Single replacements in a minibinder against an archaeal YggU family protein

The target was a putative ACR of the YggU family, from Archaea.

Target sequence: MEAIMNALIRTGKKKFGLSFDSENELLIIEITENPEKGKANKEIIKELKKFFKSEIELVSGLKSKKKRIKISLPKQEVLNLLNNTN

Starting minibinder sequence: LDKKILSLFETLAKEDGIKDQETIILLAYHFQAMINMPPYNLDNEEEREDEKEDIRDTIEIFKAKGLSIKSIKKVFKEAEIENYSKKIIKEILN

Backbone model:
Amino acid sequence: MEAIMNALIRTGKKKFGLSFDSENELLIIEITENPEKGKANKEIIKELKKFFKSEIELVSGLKSKKKRIKISLPKQEVLNLLNNTN
Amino acid sequence: LDKKILSLFETLAKEDGIKDQETIILLAYHFQAMINMPPYNLDNEEEREDEKEDIRDTIEIFKAKGLSIKSIKKVFKEAEIENYSKKIIKEILN
């Protein structure tokens, strides 16, 4: 079953970053693109596909720094992958 | 998944003819995610618009999965939503 994850997007960074705020079950996604150009959403999808090796869909917040993301993996597998990043 | 949220969606899905349990669970997860989003700063115009977008996007997901407008209004009326403006919710649903 798919996982639905809330995400907070931080723009203007030197490189892509992904971390997890476990208290809020919130993905912290740092991207290099400017939020006003639509390129930000493409970078998010590209990099999350690389990390999770699964399909990624932005289901809410296309114009917002607070997004809801559908990951085509069970939630426990998503959490396991996030815990292994540190 | 909050059992109260799941129970609400099970009731409303039955009324709307939705039989697939996986769909019902997914609907409940979308709603739970929405209400658990960190609070928007309503003193900020951009964040007020972001809140409206979040609510609208969630409603469109509900419609796409087969929930009726009546059931959608019931979800927002019966859930205790603390992180979202009741005024904005009423504007979107009315």

No experimental data underlie the structures or binding outcomes described here; all are predictions.

1. The first step replaced I with L at position 61, in binder helix 3, where isoleucine rested against target V59. Compared with the baseline, then the starting design, the variant showed a predicted loss of affinity. Leucine made no lasting target contact, and binder D57 lost its hydrogen bond to target S60. The two isomers branch differently, so shape probably mattered more than hydrophobicity alone. I61 was retained.

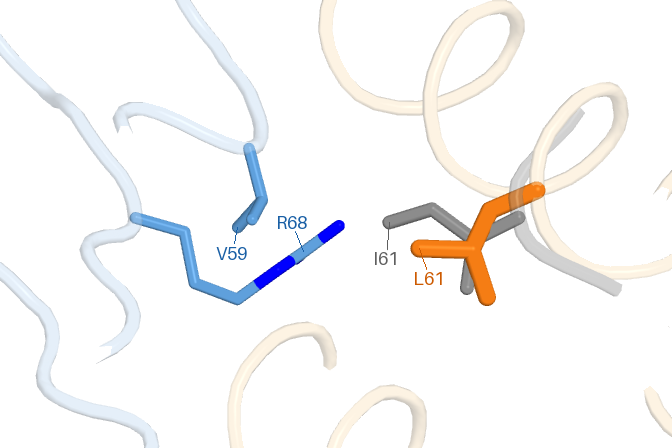
I to L at position 61 beside target V59 and R68, with the old side chain gray, the new one orange and target residues blue. Each close-up shows one of several predicted models, with close polar atoms joined by dashes; the text follows the consensus of the predictions, so the two can differ.

2. Binder K65, also in helix 3, had no stable contact with the target and was changed to F. Per the model, this probably left recognition intact. Phenylalanine likewise stayed clear of the target, presumably leaving its ring nothing to contribute. Elsewhere, binder H30 gained a hydrogen bond to target R68 and binder L26 lost contact with target I4. The baseline was unchanged.

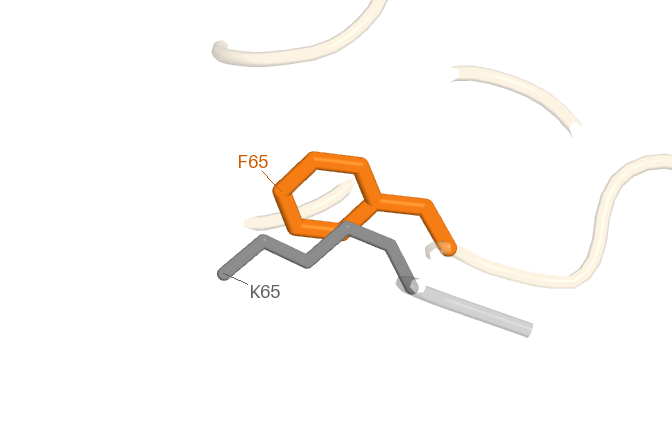
K to F at position 65, with no target residue near enough to be drawn.

3. The next replacement was E to K at position 53, in helix 3. Glutamate lay against target G61 and hydrogen-bonded to the backbone of target L62 and K63. The variant was predicted to be strongly affinity-lowering. Lysine held none of these contacts, plausibly because it cannot accept hydrogen bonds from backbone amides, which this baseline may have depended on. E53 stayed.

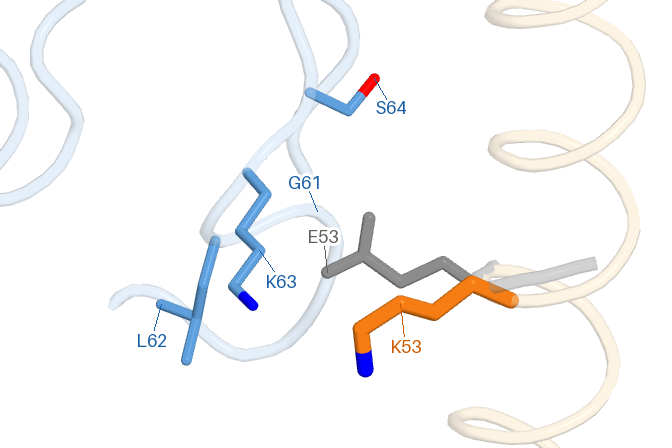
E to K at position 53, with target G61, L62, K63 and S64.

4. In helix 2, Y was changed to E at position 29, where tyrosine leaned on target M1. Relative to the baseline, the binder carrying glutamate showed a predicted gain in affinity. E29 only grazed target I4 and K75, and binder I25 lost its contact with target M1. A negative charge near K75 may have helped, but such faint contacts did not establish a cause. This variant became the baseline.

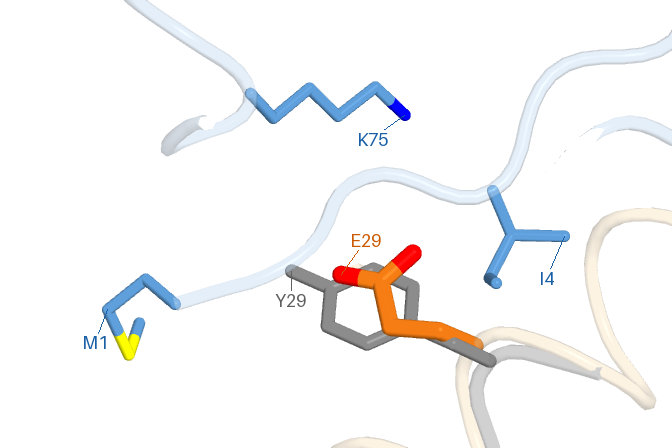
Y to E at position 29, with target M1, I4 and K75.

5. Binder I81, a loop residue without sustained target contact, was replaced with P. According to the model, recognition was probably unaffected. Proline made no steady contact either, and a loop away from the interface could presumably accommodate its rigid backbone. The replacement was not carried forward.

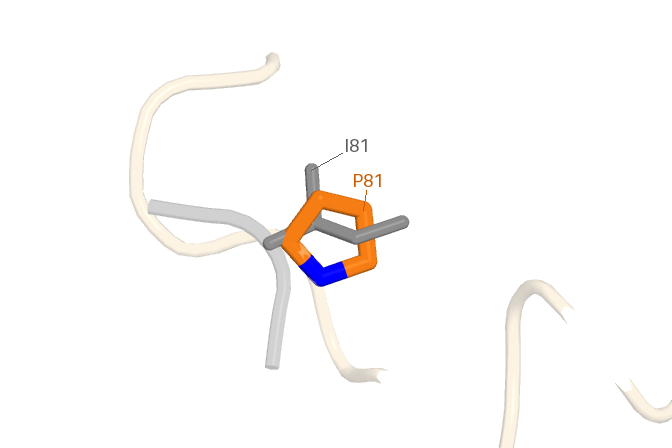
I to P at position 81, where no target residue lies close enough to appear.

6. This step exchanged D for Y at position 57, in helix 3. Aspartate sat against target S60 and hydrogen-bonded both to that serine and to the backbone of target G61. The variant was classed as affinity-lowering in the prediction. Tyrosine lay against target V59 and S60 but formed neither bond, while binder L26 reached target E2 and binder H30 left target V59. Aromatic bulk was apparently a poor substitute for a short polar group, and D57 remained.

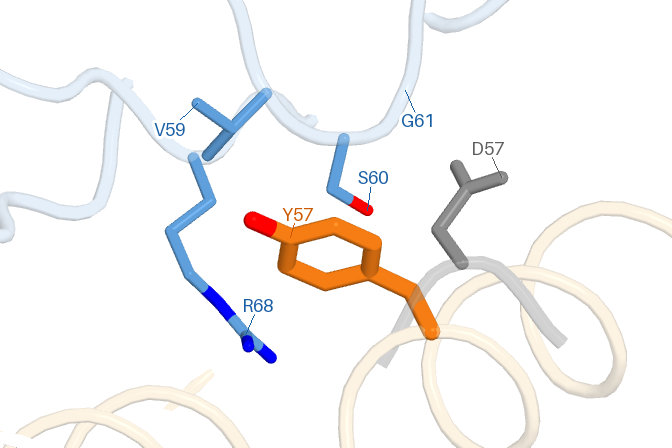
D to Y at position 57, with target V59, S60, G61 and R68.

7. The same aspartate, with its bonds to target S60 and G61, was next changed to G. Against the baseline, the glycine variant showed a large predicted loss of affinity and was set aside. G57 had no persistent target contact. Both replacements at this position had removed the hydrogen bonds, but glycine also gave up the surface contact and tends to destabilize helices, which may explain its greater cost.

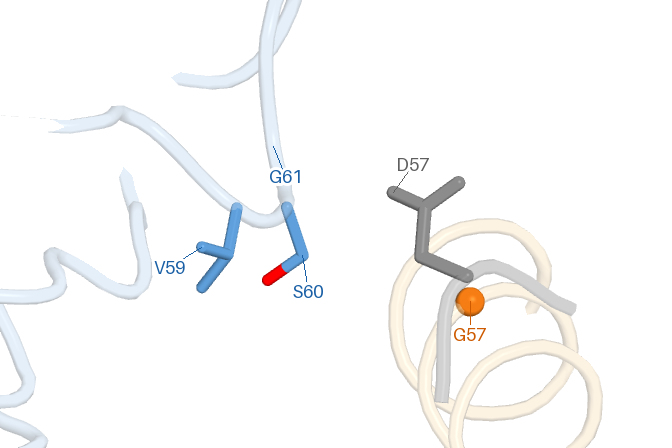
D to G at position 57, with target V59, S60 and G61.

8. In the loop after helix 2, M was replaced with Y at position 37, where methionine nestled against target N6 and K66. Per the model, this probably impaired recognition severely. Tyrosine kept both contacts, reached target L26 and hydrogen-bonded to the backbone of target A7, and binder P38 met target N24. However, binder P39 lost its backbone hydrogen bond to target K66. The rigid ring may have displaced the loop at a cost exceeding these gains, and M37 was kept.

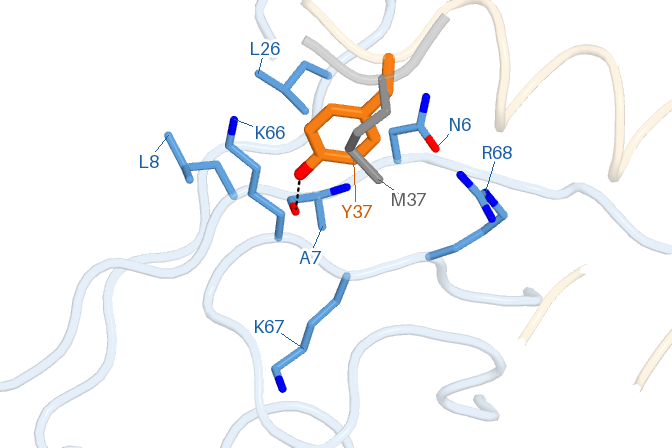
M to Y at position 37, with target N6, A7, L8, L26, K66, K67 and R68.

9. Position 53 was revisited with E to R. In the current baseline, glutamate only brushed target G61, L62 and K63. The variant was predicted to be affinity-preserving, and arginine made just a glancing contact with target K63. Since arginine is also positive, charge alone could not explain the earlier lysine result; the glutamate, now loosely engaged, may simply have had less to lose. The baseline stood.

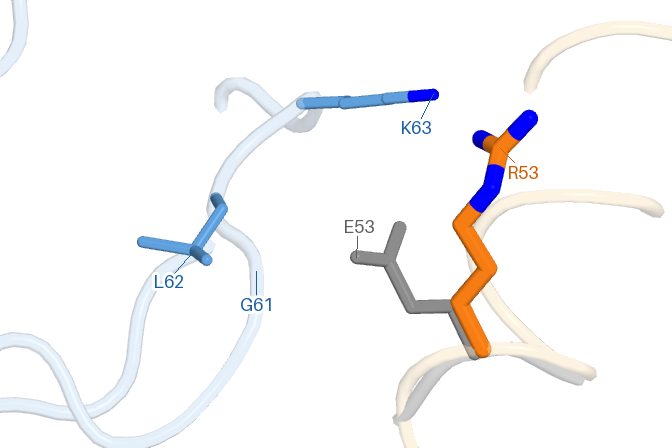
E to R at position 53, with target G61, L62 and K63.

10. Binder D50, in helix 3, lay against target S64 and hydrogen-bonded to it; this step changed it to K. In comparison with the baseline, the variant showed a steep predicted fall in affinity and was discarded. It could not be placed reliably on the target, so its contacts were unknown. Lysine probably disrupted the serine bond while bringing positive charge to a target segment already rich in lysines.

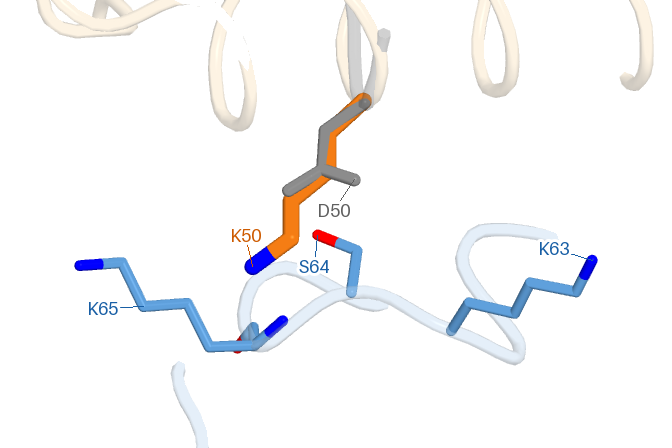
D to K at position 50, with the variant laid onto the earlier design's pose beside target K63, S64 and K65.

11. One helical turn further on, D was changed to E at position 54, where aspartate formed a salt bridge with target R68. By the model's account, this probably enhanced recognition. Glutamate preserved the bridge, while binder E29 gained one with target K75 and binder L26 came against target E2. The extra methylene may have let the binder settle more favorably without sacrificing the charge pair. E54 joined E29 in the new baseline.

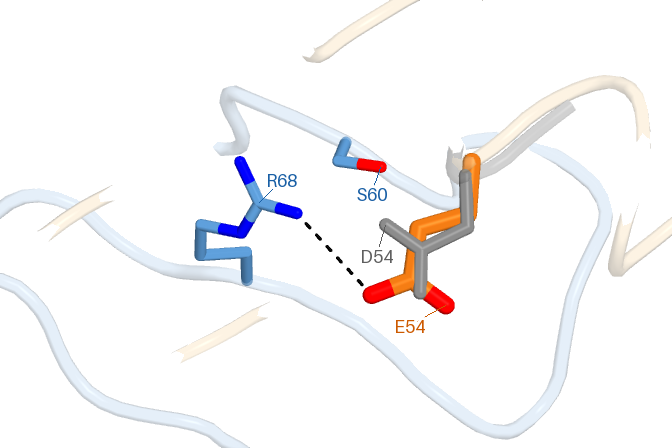
D to E at position 54, with target S60 and R68.

12. The next step replaced A with I at position 33, in helix 2. Alanine sat against target R68, and its backbone hydrogen-bonded to target N6. The variant was predicted to be sharply affinity-lowering, and no dependable binding arrangement emerged. Where the binder's backbone approached the target so closely, there was probably no room for a larger, branched side chain. A33 was retained.

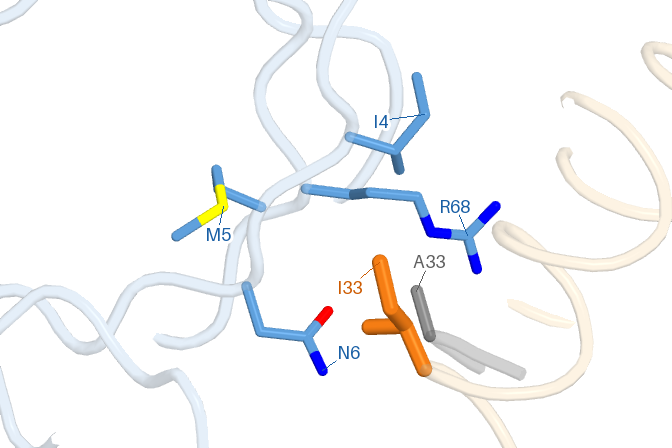
A to I at position 33, with the variant superimposed on the earlier design's pose near target I4, M5, N6 and R68.

13. The adjacent binder residue, M34, only skimmed target R68 and was changed to F. Compared with the baseline, the binder carrying phenylalanine showed a predicted gain in affinity. Its own contact with R68 remained marginal, but the hydrogen bond to target S60 passed from binder D57 to E54. The ring may have adjusted how helices 2 and 3 fitted together, although the contacts left the cause unclear. F34 entered the baseline.

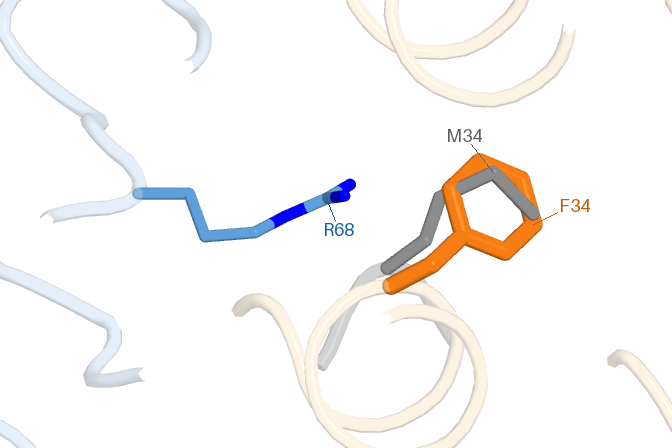
M to F at position 34, with target R68.

14. In the binder loop, Y was replaced with I at position 40, where tyrosine lay against target K66. Per the model, recognition was probably greatly impaired. Isoleucine scarcely reached K66, and binder P39 lost its backbone bond to that lysine. Binder L26 also left target E2, though binder E53 gained contact with target K63. The broad ring had probably supported the lysine's aliphatic chain and steadied the loop. Y40 stayed.

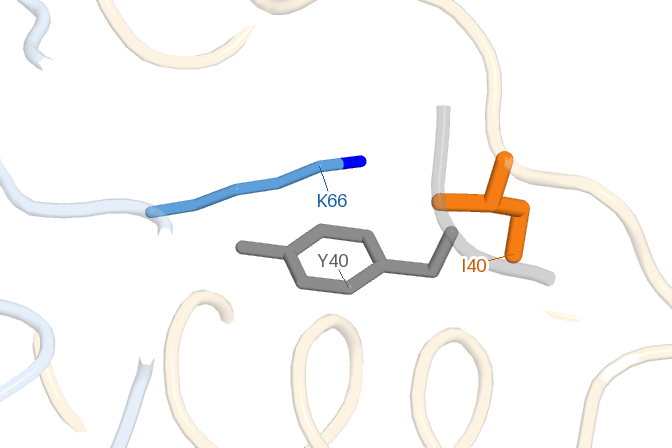
Y to I at position 40, with target K66.

15. Binder M37, still resting on target N6 and K66, was then changed to Q. The prediction marked this variant as strongly affinity-lowering, and its placement on the target was too uncertain to assign contacts. Glutamine resembles methionine in length but is polar. Together with the tyrosine result, this suggested that the site needed a side chain both slender and nonpolar. The baseline kept methionine.

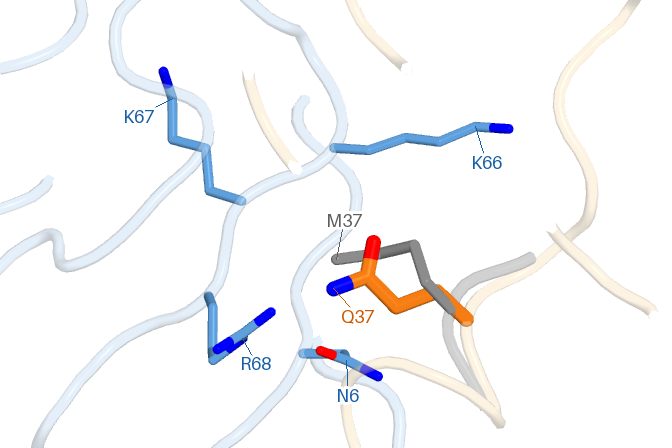
M to Q at position 37, with the variant overlaid on the earlier design's pose beside target N6, K66, K67 and R68.

16. This step changed E to F at position 29, where glutamate now rested on target I4 and formed a salt bridge with target K75. Relative to the baseline, the variant showed essentially no change in predicted affinity. Phenylalanine kept the I4 contact without the bridge, and binder L26 gained contact with target M1. Nonpolar contact may have offset the lost charge pair, so the earlier advantage over tyrosine could not be credited securely to charge. E29 remained.

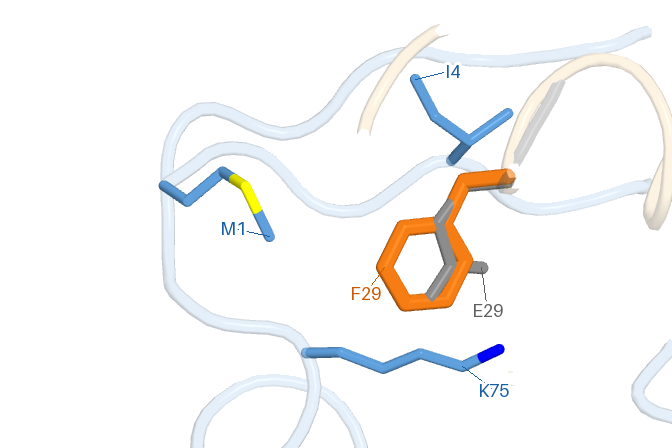
E to F at position 29, with target M1, I4 and K75.

The best design overall carried three replacements: Y to E at position 29, M to F at position 34 and D to E at position 54. It was predicted to bind far better than the starting design, with a confidently modelled interface.

Final minibinder sequence: LDKKILSLFETLAKEDGIKDQETIILLAEHFQAFINMPPYNLDNEEEREDEKEEIRDTIEIFKAKGLSIKSIKKVFKEAEIENYSKKIIKEILN

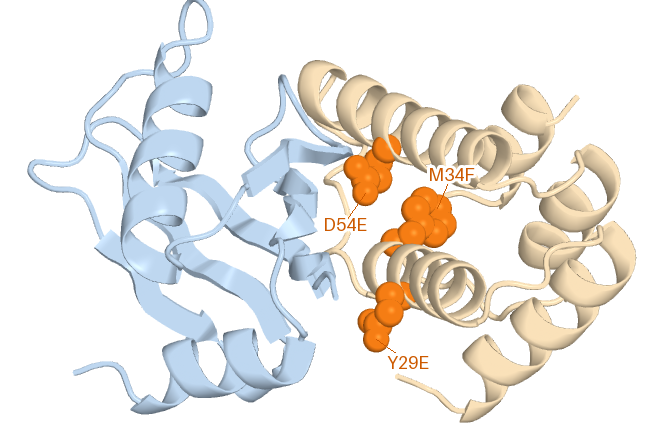
The whole final complex, with the target pale blue, the binder pale orange and the side chains that differ from the start as orange spheres.

The predictions favored a binder that engaged this target through two helices and the intervening loop. In helix 2, binder L26, E29 and H30 covered target I4, with H30 also bonding to target R68. Position 33 suited a small residue, position 34 favored phenylalanine over methionine, and position 29 accepted glutamate or phenylalanine. The loop was best served by flexible, nonpolar M37 and aromatic Y40 against target K66, with the backbones of P38 and P39 bonded to that lysine.

In helix 3, the predictions favored acidic side chains facing the target's polar groups: D50 at target S64, E54 at S60 and R68, and D57 at the G61 backbone. Binder T58 added a bond to target R68, and isoleucine at position 61 fitted target V59 better than leucine did. The replacements to avoid were those that added bulk at position 33, put a ring or an amide at 37, removed the ring at 40 or the aspartate at 57, or placed lysine at 50 or 53. Changes at positions 65 and 81, away from the target, brought no predicted benefit.